# Fitting a nanobody to an Aha1-like domain

The surface this nanobody covered was a patchwork of loops, strand edges and part of a helix, with exposed prolines and aromatic rings among charged side chains. It belongs to the target, an Activator of Hsp90 ATPase homologue 1/2-like C-terminal domain-containing protein from Armatimonadota. All structures and binding effects here were judged by a prediction model, and none was measured.

Target: MPAGKVIEIEREFQAPRELVFRAWTEEKHLMKWLCPKDFEVLFVTIDLRVGGSWRSGMKSPLGVTYVMRGIYIEIAYPQRLVFTHQWEDNTQPGHEPGHETLINVTLADLGERTKMRFKVSGLTTDESRDGQAQGWSEAFGNLEASLLREQELR

Starting nanobody: DVQLVESGGGLVQPGGSLRLSCAASGRSFSSSIMGWFRQAPGKEREFVVAIDSFGGTADAVSLEGRFTISRDNAKNTVYLQINSLRPEDTAVYYCASLTSADGKVKELPSAMDYWGQGTLVTVSS

A model of the two together, with the target as the first chain:
């Protein structure tokens, strides 16, 4: 398992744990939130099983395309999701294409709310860690908005 | 409440190189799109190159890769490296930023929120 530098983010969502888990594991939900602020999600493809692959693309406001992919390591509905993450070789500079990190998402039940713990391990530089932490924090803002909209439709 | 200050302009010889800097003040630099534009005498301001928050870049096709943008988020600074300078590169160079795109960017020049006062680059003929 990669050690390296680590991102740890804790976030609370006004949504039941089952909905937050579905937001991480269903293509139509991920299409709504899996990008930094002001980016656009282009596609998400998921084979949701241990050993299955996932792939997603997003576009910056400059029109620059970023593609990431990985493999699911653990899927434990509704409390835990572990998967690998890497940038593809055809993404823009500023990344280490092909460098694999490990992402661990855990969801604690707080009644009508969920506490998410998000951890990335195996990062190589402080700059990469800090930049990716910023991007994930922004994506979680989109996730929060998406979860609220889902519950308002009920 | 974002201020951008360019530096590094001056007189250069044809074929030479020059690096411009743009120091940003205020919050949100690391999440901003930063860009360089230029305005030659008697001409409209034109797009040169921009960089997004992830380090991806876009440049004007006509400049054939002679202009390279980079950013240093720890220093809140963006740079423009200009190589193989030509007399037609003489212009005032402006740094610009866009802190929120509202999900889409129309055209880069009209989309920028903040502009510096510019720095003059003169290439001798």
């Amino acid at each position: 398992m990669p050690a390296g530098k680590v991102i740890e983010i804790e976030r609370e969502f006004q949504a039941p744990r089952e909905l937050v888990f579905r937001a991480w594991t269903e293509e139509k939900h991920l299409m709504k939130w899996l990008c930094p602020k002001d980016f656009e999600v282009l596609f998400v493809t998921i084979d949701l099983r241990v050993g299955g692959s996932w792939r997603s693309g997003m576009k910056s406001p400059l029109g620059v395309t970023y593609v990431m992919r990985g493999i699911y390591i653990e899927i434990a509905y509704p409390q835990r999701l572990v998967f690998t993450h890497q940038w593809e070789d055809n993404t823009q500079p500023g990344h280490e294409p092909g460098h694999e990190t490990l992402i661990n998402v855990t969801l604690a039940d707080l009644g009508e709310r969920t506490k998410m713990r998000f951890k990335v391990s195996g990062l190589t530089t402080d700059e990469s860690r800090d930049g990716q932490a910023q991007g994930w924090s922004e994506a979680f803002g989109n996730l929060e908005a998406s979860l609220l909209r889902e519950q308002e439709l009920r | 409440d974002v201020q951008l200050v360019e530096s590094g302009g001056g007189l250069v010889q044809p074929g030479g190189s020059l690096r411009l800097s743009c120091a940003a003040s205020g919050r949100s630099f690391s999440s901003s799109i930063m860009g360089w534009f230029r305005q030659a005498p008697g001409k409209e301001r034109e797009f040169v190159v921009a960089i997004d928050s992830f380090g991806g870049t876009a440049d004007a096709v006509s400049l054939e890769g002679r202009f390279t943008i980079s950013r240093d988020n720890a220093k809140n600074t963006v740079y423009l490296q200009i190589n193989s300078l030509r007399p037609e590169d003489t212009a005032v160079y402006y740094c610009a930023s866009l802190t929120s795109a509202d999900g889409k960017v129309k055209e880069l020049p009209s989309a920028m929120d903040y502009w510096g006062q510019g720095t003059l680059v003169t290439v001798s003929s």

Numbering runs sequentially along each chain rather than by an antibody scheme. Each round mutated the working design, the best so far, and was compared with it.

## Round 1: A50F+S53D

In the binder's CDR2, A50 rested against the target's L62, and S53 grazed its F39. Computed binding went down sharply. The model could not place the variant reliably; the bulky ring may have crowded L62, though the new charge could also be responsible.

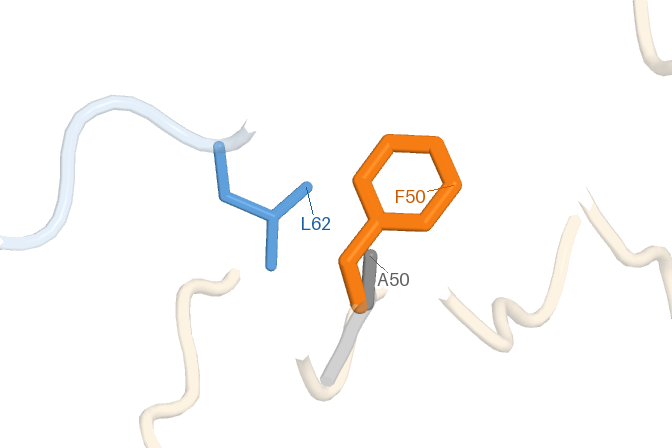
A50F overlaid on the earlier pose beside L62, with the old side chain gray, the new one orange and target residues blue. Each close-up shows one of several predicted models, with close polar atoms joined by dashes; the description keeps to bonds found in a majority of the models.

## Round 2: I51V+F54V

CDR2's I51 brushed the target's L62, while F54 nestled among its P36, F39, M58, Y66, W87 and H95. Predicted binding was much weaker. No dependable complex emerged. Valine may have underfilled that largely aromatic pocket, but neither mutation was tested alone.

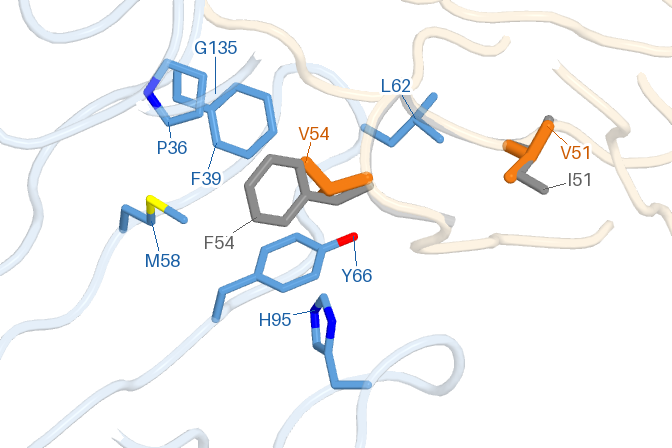
F54V and I51V overlaid on the earlier pose, near the target's F39, L62 and Y66.

## Round 3: I33V+S100N+A101S

CDR1's I33 lay against the target's P61 and L62. In CDR3, S100 skimmed target K37 and D38, and A101 met D38 and P61, with a backbone hydrogen bond to D38. The variant scored level with the working design. V33 kept both partners, while N100 and S101 only brushed D38, suggesting that the hydrogen bond was dispensable.

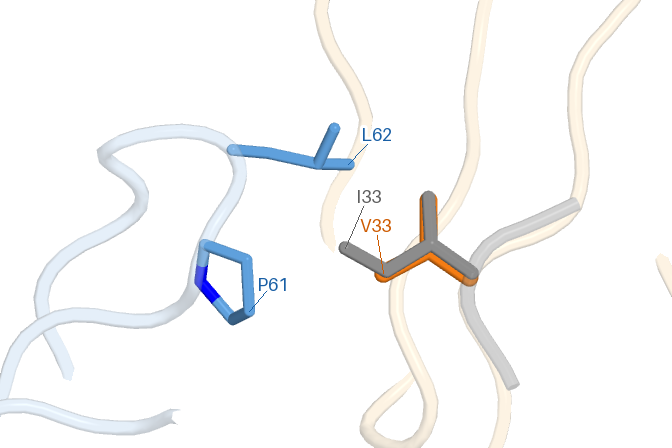
I33V beside the target's P61 and L62.

## Round 4: F54N

This mutation replaced the binder's ring in the pocket around target F39 and Y66. The variant was predicted to bind more weakly. N54 touched both residues and hydrogen-bonded to the target's H95, but lost P36, M58 and W87. A side chain both short and polar probably filled the pocket poorly.

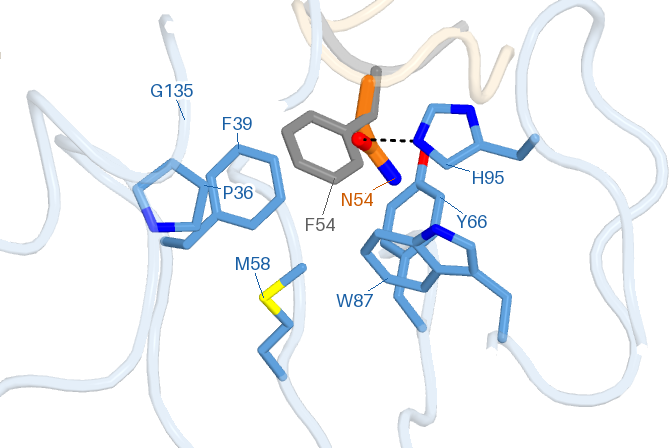
F54N among the target's P36, F39, Y66, W87 and H95.

## Round 5: I33V+T99I

The binder's I33 met target P61 and L62, and CDR3's T99 lay at the fringe of target K37 and D38. Computed binding held steady. Both replacements kept the same neighbors, so the added hydrophobic bulk at 99 apparently found little to bury.

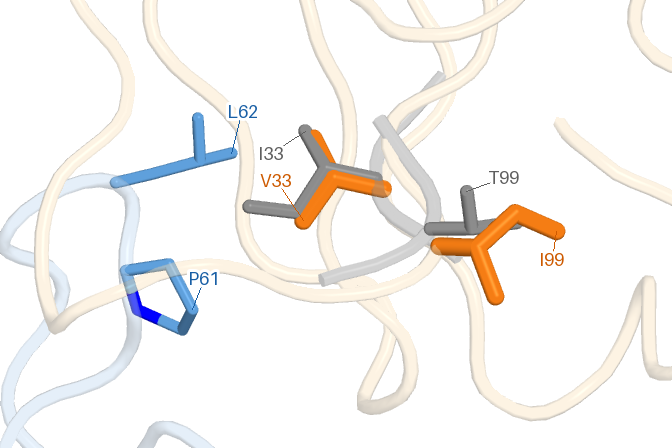
I33V and T99I, with the target's P61 and L62.

## Round 6: F54I

The binder's F54, whose pocket extended to target M58 and W87, became a branched aliphatic residue. Predicted binding was stronger, and this became the working design. I54 met target P36, F39 and Y66, and made a backbone hydrogen bond to H95. The binder's D52 gained contact with F39, and its T57 a backbone hydrogen bond to target Q92. Isoleucine may have let CDR2 settle closer while still covering the pocket.

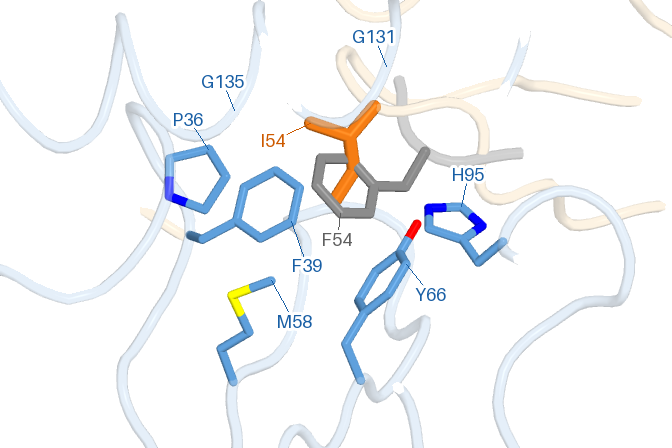
F54I near the target's P36, F39, Y66 and H95.

## Round 7: G103S+K104M

CDR3's G103 and K104 had only glancing contact with the target's D38 and P61. By the model, the variant was about as likely to bind. S103 stayed peripheral and M104 settled against target P61 and G63, but the binder's I54 lost its hydrogen bond to H95, perhaps offsetting the gain.

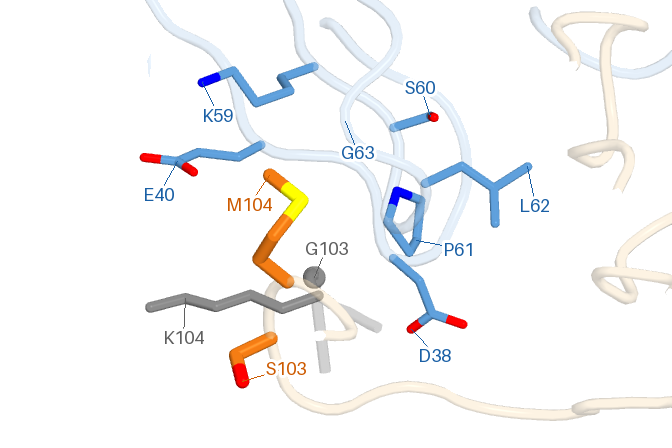
K104M and G103S near the target's D38, P61 and G63.

## Round 8: G56N

CDR2's G56 made a backbone hydrogen bond to the target's Y66. The variant scored far below the working design. Its placement was uncertain, but this spot plausibly needs glycine's small size or its freedom to adopt unusual backbone angles.

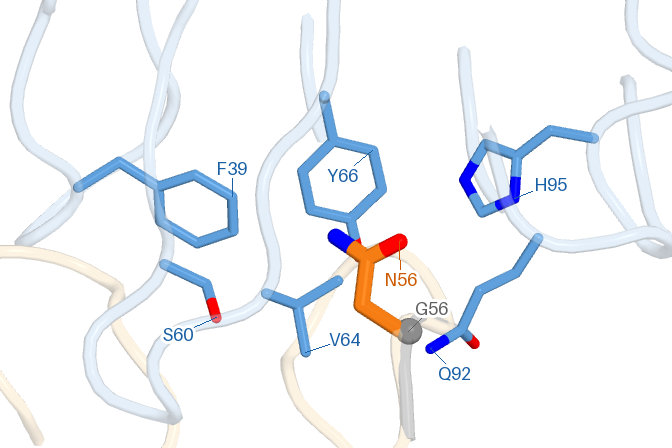
G56N overlaid on the earlier pose, near the target's V64, Y66 and Q92.

## Round 9: D52P+S100D+D102A

The binder's D52 hydrogen-bonded to target S60 and Y66 and touched F39 and L62, while its S100 and D102 lay lightly against target D38. Computed binding fell steeply. The nanobody moved to a different pose, with P52 against target L102, S121 and G122, and D100 near the like-charged target E100. Proline cannot supply aspartate's hydrogen bonds, a likely cause, though it was not isolated.

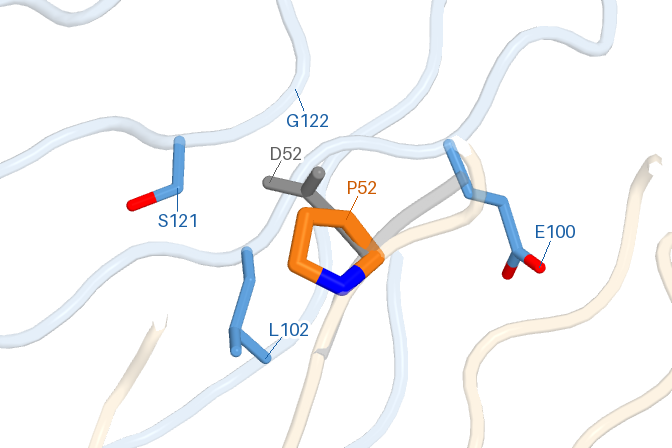
D52P near the target's E100, L102, S121 and G122, with the old binder overlaid on the new pose.

## Round 10: A58K+K104V

CDR2's A58 just reached the target's L62, and CDR3's K104 skirted its D38 and P61. The variant was predicted to bind more tightly and was carried forward. K58 and the binder's L108 now leaned on L62, and V104 met target K59 and G63, although the binder's A101 eased away from D38. Fuller enclosure of this protruding target turn probably helped, with the credit undivided between the mutations.

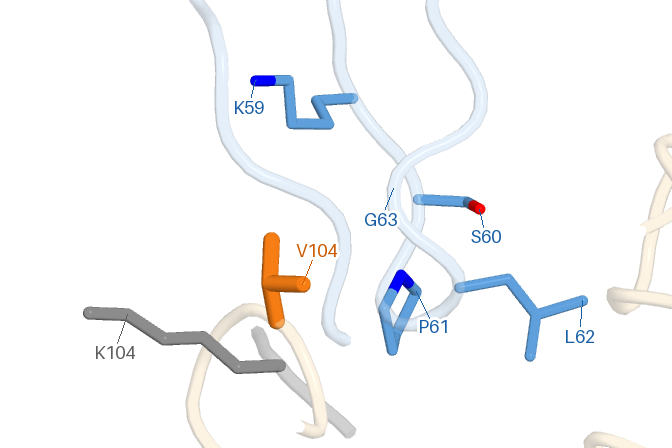
K104V beside the target's K59, P61 and G63.

## Round 11: E107D

CDR3's E107 had no lasting contact with the target. Predicted binding was essentially unchanged. D107 likewise made none, and a new hydrogen bond from the binder's S53 to target E138 brought no evident benefit.

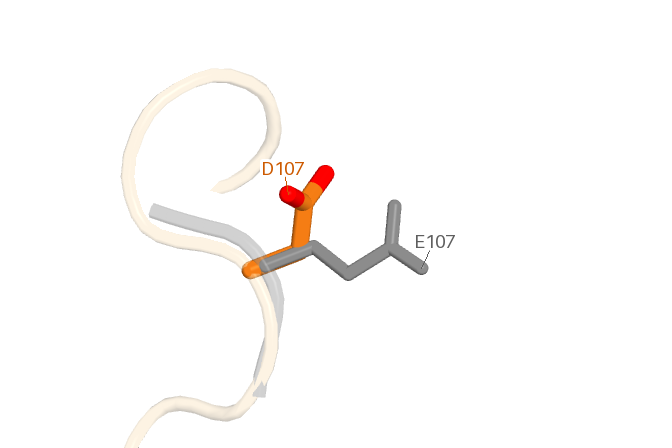
E107D, with no target residue close enough to draw.

## Round 12: S30K+I33L+G56S

In CDR1, S30 touched the target's Q134, and I33 its P61 and L62; CDR2's G56 bonded to target Y66. The model rated the variant much less likely to bind. K30 only grazed Q134 and E138, and L33 kept its partners. S56 hydrogen-bonded to Y66 and met target Q92, but the binder's D52 lost close packing with S60 and Y66. Given round 8, losing glycine was the likeliest cause.

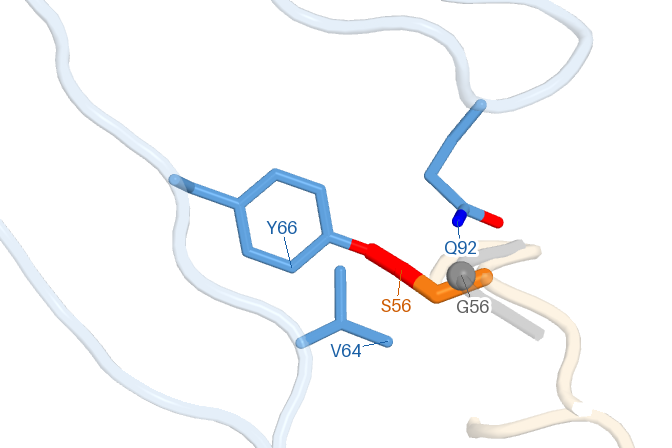
G56S near the target's V64, Y66 and Q92.

## Round 13: S32A+I54Q+G55F

CDR1's S32 made no steady contact. The binder's I54 occupied the pocket at target P36, F39 and Y66, and its G55 skimmed target Y66, Q92 and P93. Computed binding went up, making this the working design.

A32 stayed clear of the target. Q54 kept the pocket contacts, with its backbone hydrogen bond now to Y66 instead of H95, and F55 lay against P93. The binder's A101 regained packing with D38, while D52 lost F39 and T57 its bond to Q92. Aromatic rings pair well with proline, and glutamine reaches farther than asparagine, so either could have contributed.

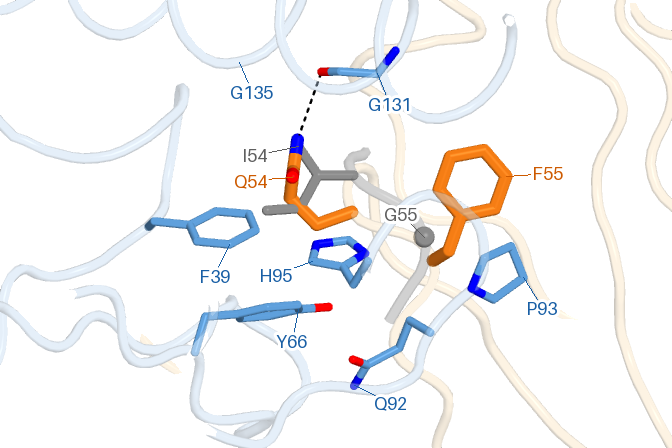
I54Q and G55F near the target's F39, Y66, P93 and H95.

## Round 14: A101H+V104H

The binder's A101 sat against target D38 and P61, and its V104 against K59 and G63. This variant scored below the working design. H101 kept those neighbors but not the backbone hydrogen bond to D38, and H104 lost steady contact. The binder's V105 gained P61, but its K58 left L62. The histidines probably loosened the fit around that turn.

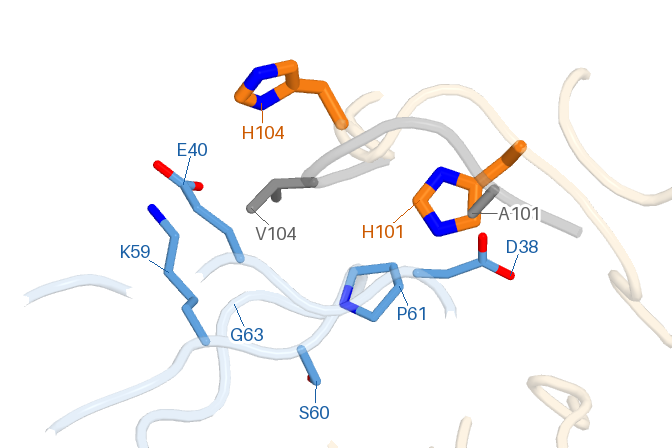
A101H and V104H near the target's D38, K59, P61 and G63.

## Round 15: G56T

The binder's G56, still bonded through its backbone to target Y66, acquired a branched side chain. Predicted binding was far weaker. T56 hydrogen-bonded to Y66 and touched target S60, L62 and V64, yet the binder's D52 lost its own bond to Y66, and I33 lost L62. The side chain seemed to make contacts by displacing more valuable ones.

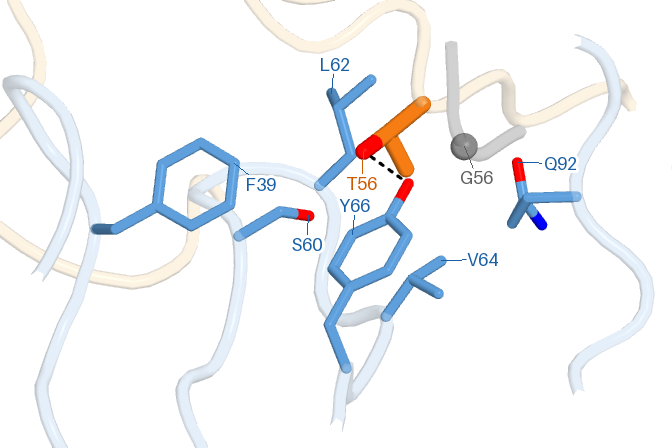
G56T among the target's S60, L62, V64 and Y66.

## Round 16: S31D+D52H+S100H

CDR1's S31 brushed target K37, Q134 and E138, the binder's D52 hydrogen-bonded to S60 and Y66, and its S100 bordered K37 and D38. Computed binding dropped heavily. The model found no convincing arrangement. As in round 9, losing D52 was a reasonable suspect, though its companions might also have hurt.

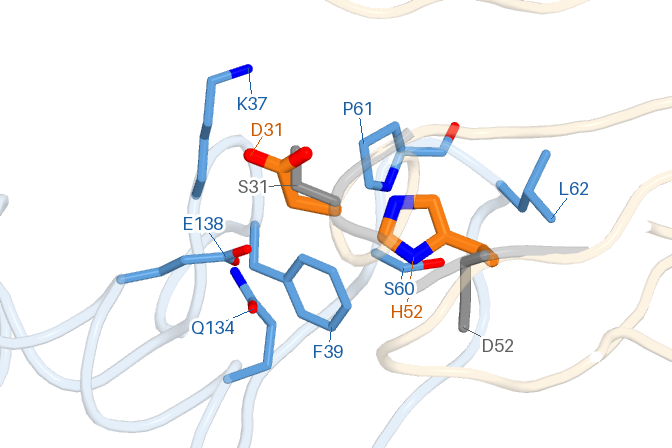
D52H and S31D overlaid on the earlier pose, near the target's K37, S60, Q134 and E138.

## Round 17: I51E+F55H

The binder's I51 lay at the edge of target L62, and its F55 covered P93. The variant was predicted to bind far more weakly. With no trustworthy pose, contacts could not explain this. Position 51 usually faces a nanobody's core, where a charge might unsettle CDR2.

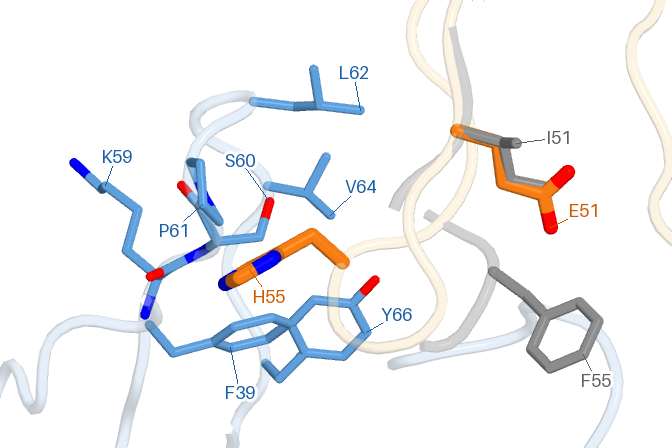
F55H and I51E overlaid on the earlier pose, near the target's L62, V64 and Y66.

## The final design

The best design came from round 13 and differed from the start by S32A+F54Q+G55F+A58K+K104V. Its predicted binding was far stronger than the start's, with a confidently modelled interface.

Final nanobody: DVQLVESGGGLVQPGGSLRLSCAASGRSFSSAIMGWFRQAPGKEREFVVAIDSQFGTKDAVSLEGRFTISRDNAKNTVYLQINSLRPEDTAVYYCASLTSADGVVKELPSAMDYWGQGTLVTVSS

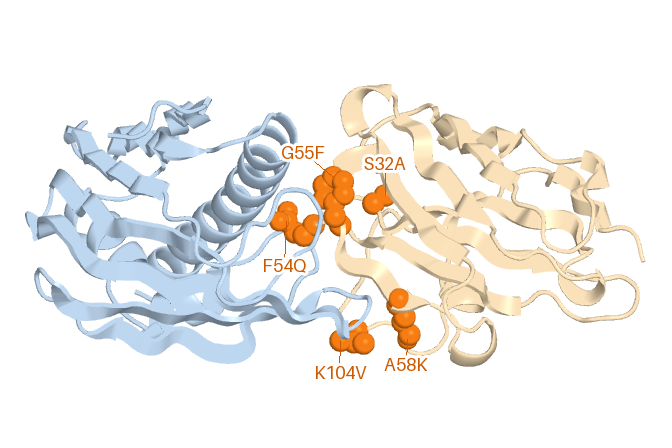
The final complex, with the target pale blue, the binder pale orange and side chains changed from the start as orange spheres.

## What this target wants

The predictions favored enclosing the target's K59 to G63 turn with nonpolar surface, from the binder's I33, A50, V104, L108 and the stem of K58. CDR3 added backbone hydrogen bonds from T99, A101 and V105 to target K37, D38 and P61.

In CDR2, they favored aspartate at 52 for bonding to target S60 and Y66, and glycine at 56. Position 54 needed enough reach or hydrophobic bulk to cover target P36, F39 and Y66: isoleucine beat phenylalanine, and glutamine served alongside a phenylalanine at 55 that covered target P93.

The model argued most clearly against side chains at binder position 56 and asparagine at 54. On the evidence of combined mutations only, it also disfavored replacing D52 or I51, bulk at 50, and histidines at 101 and 104.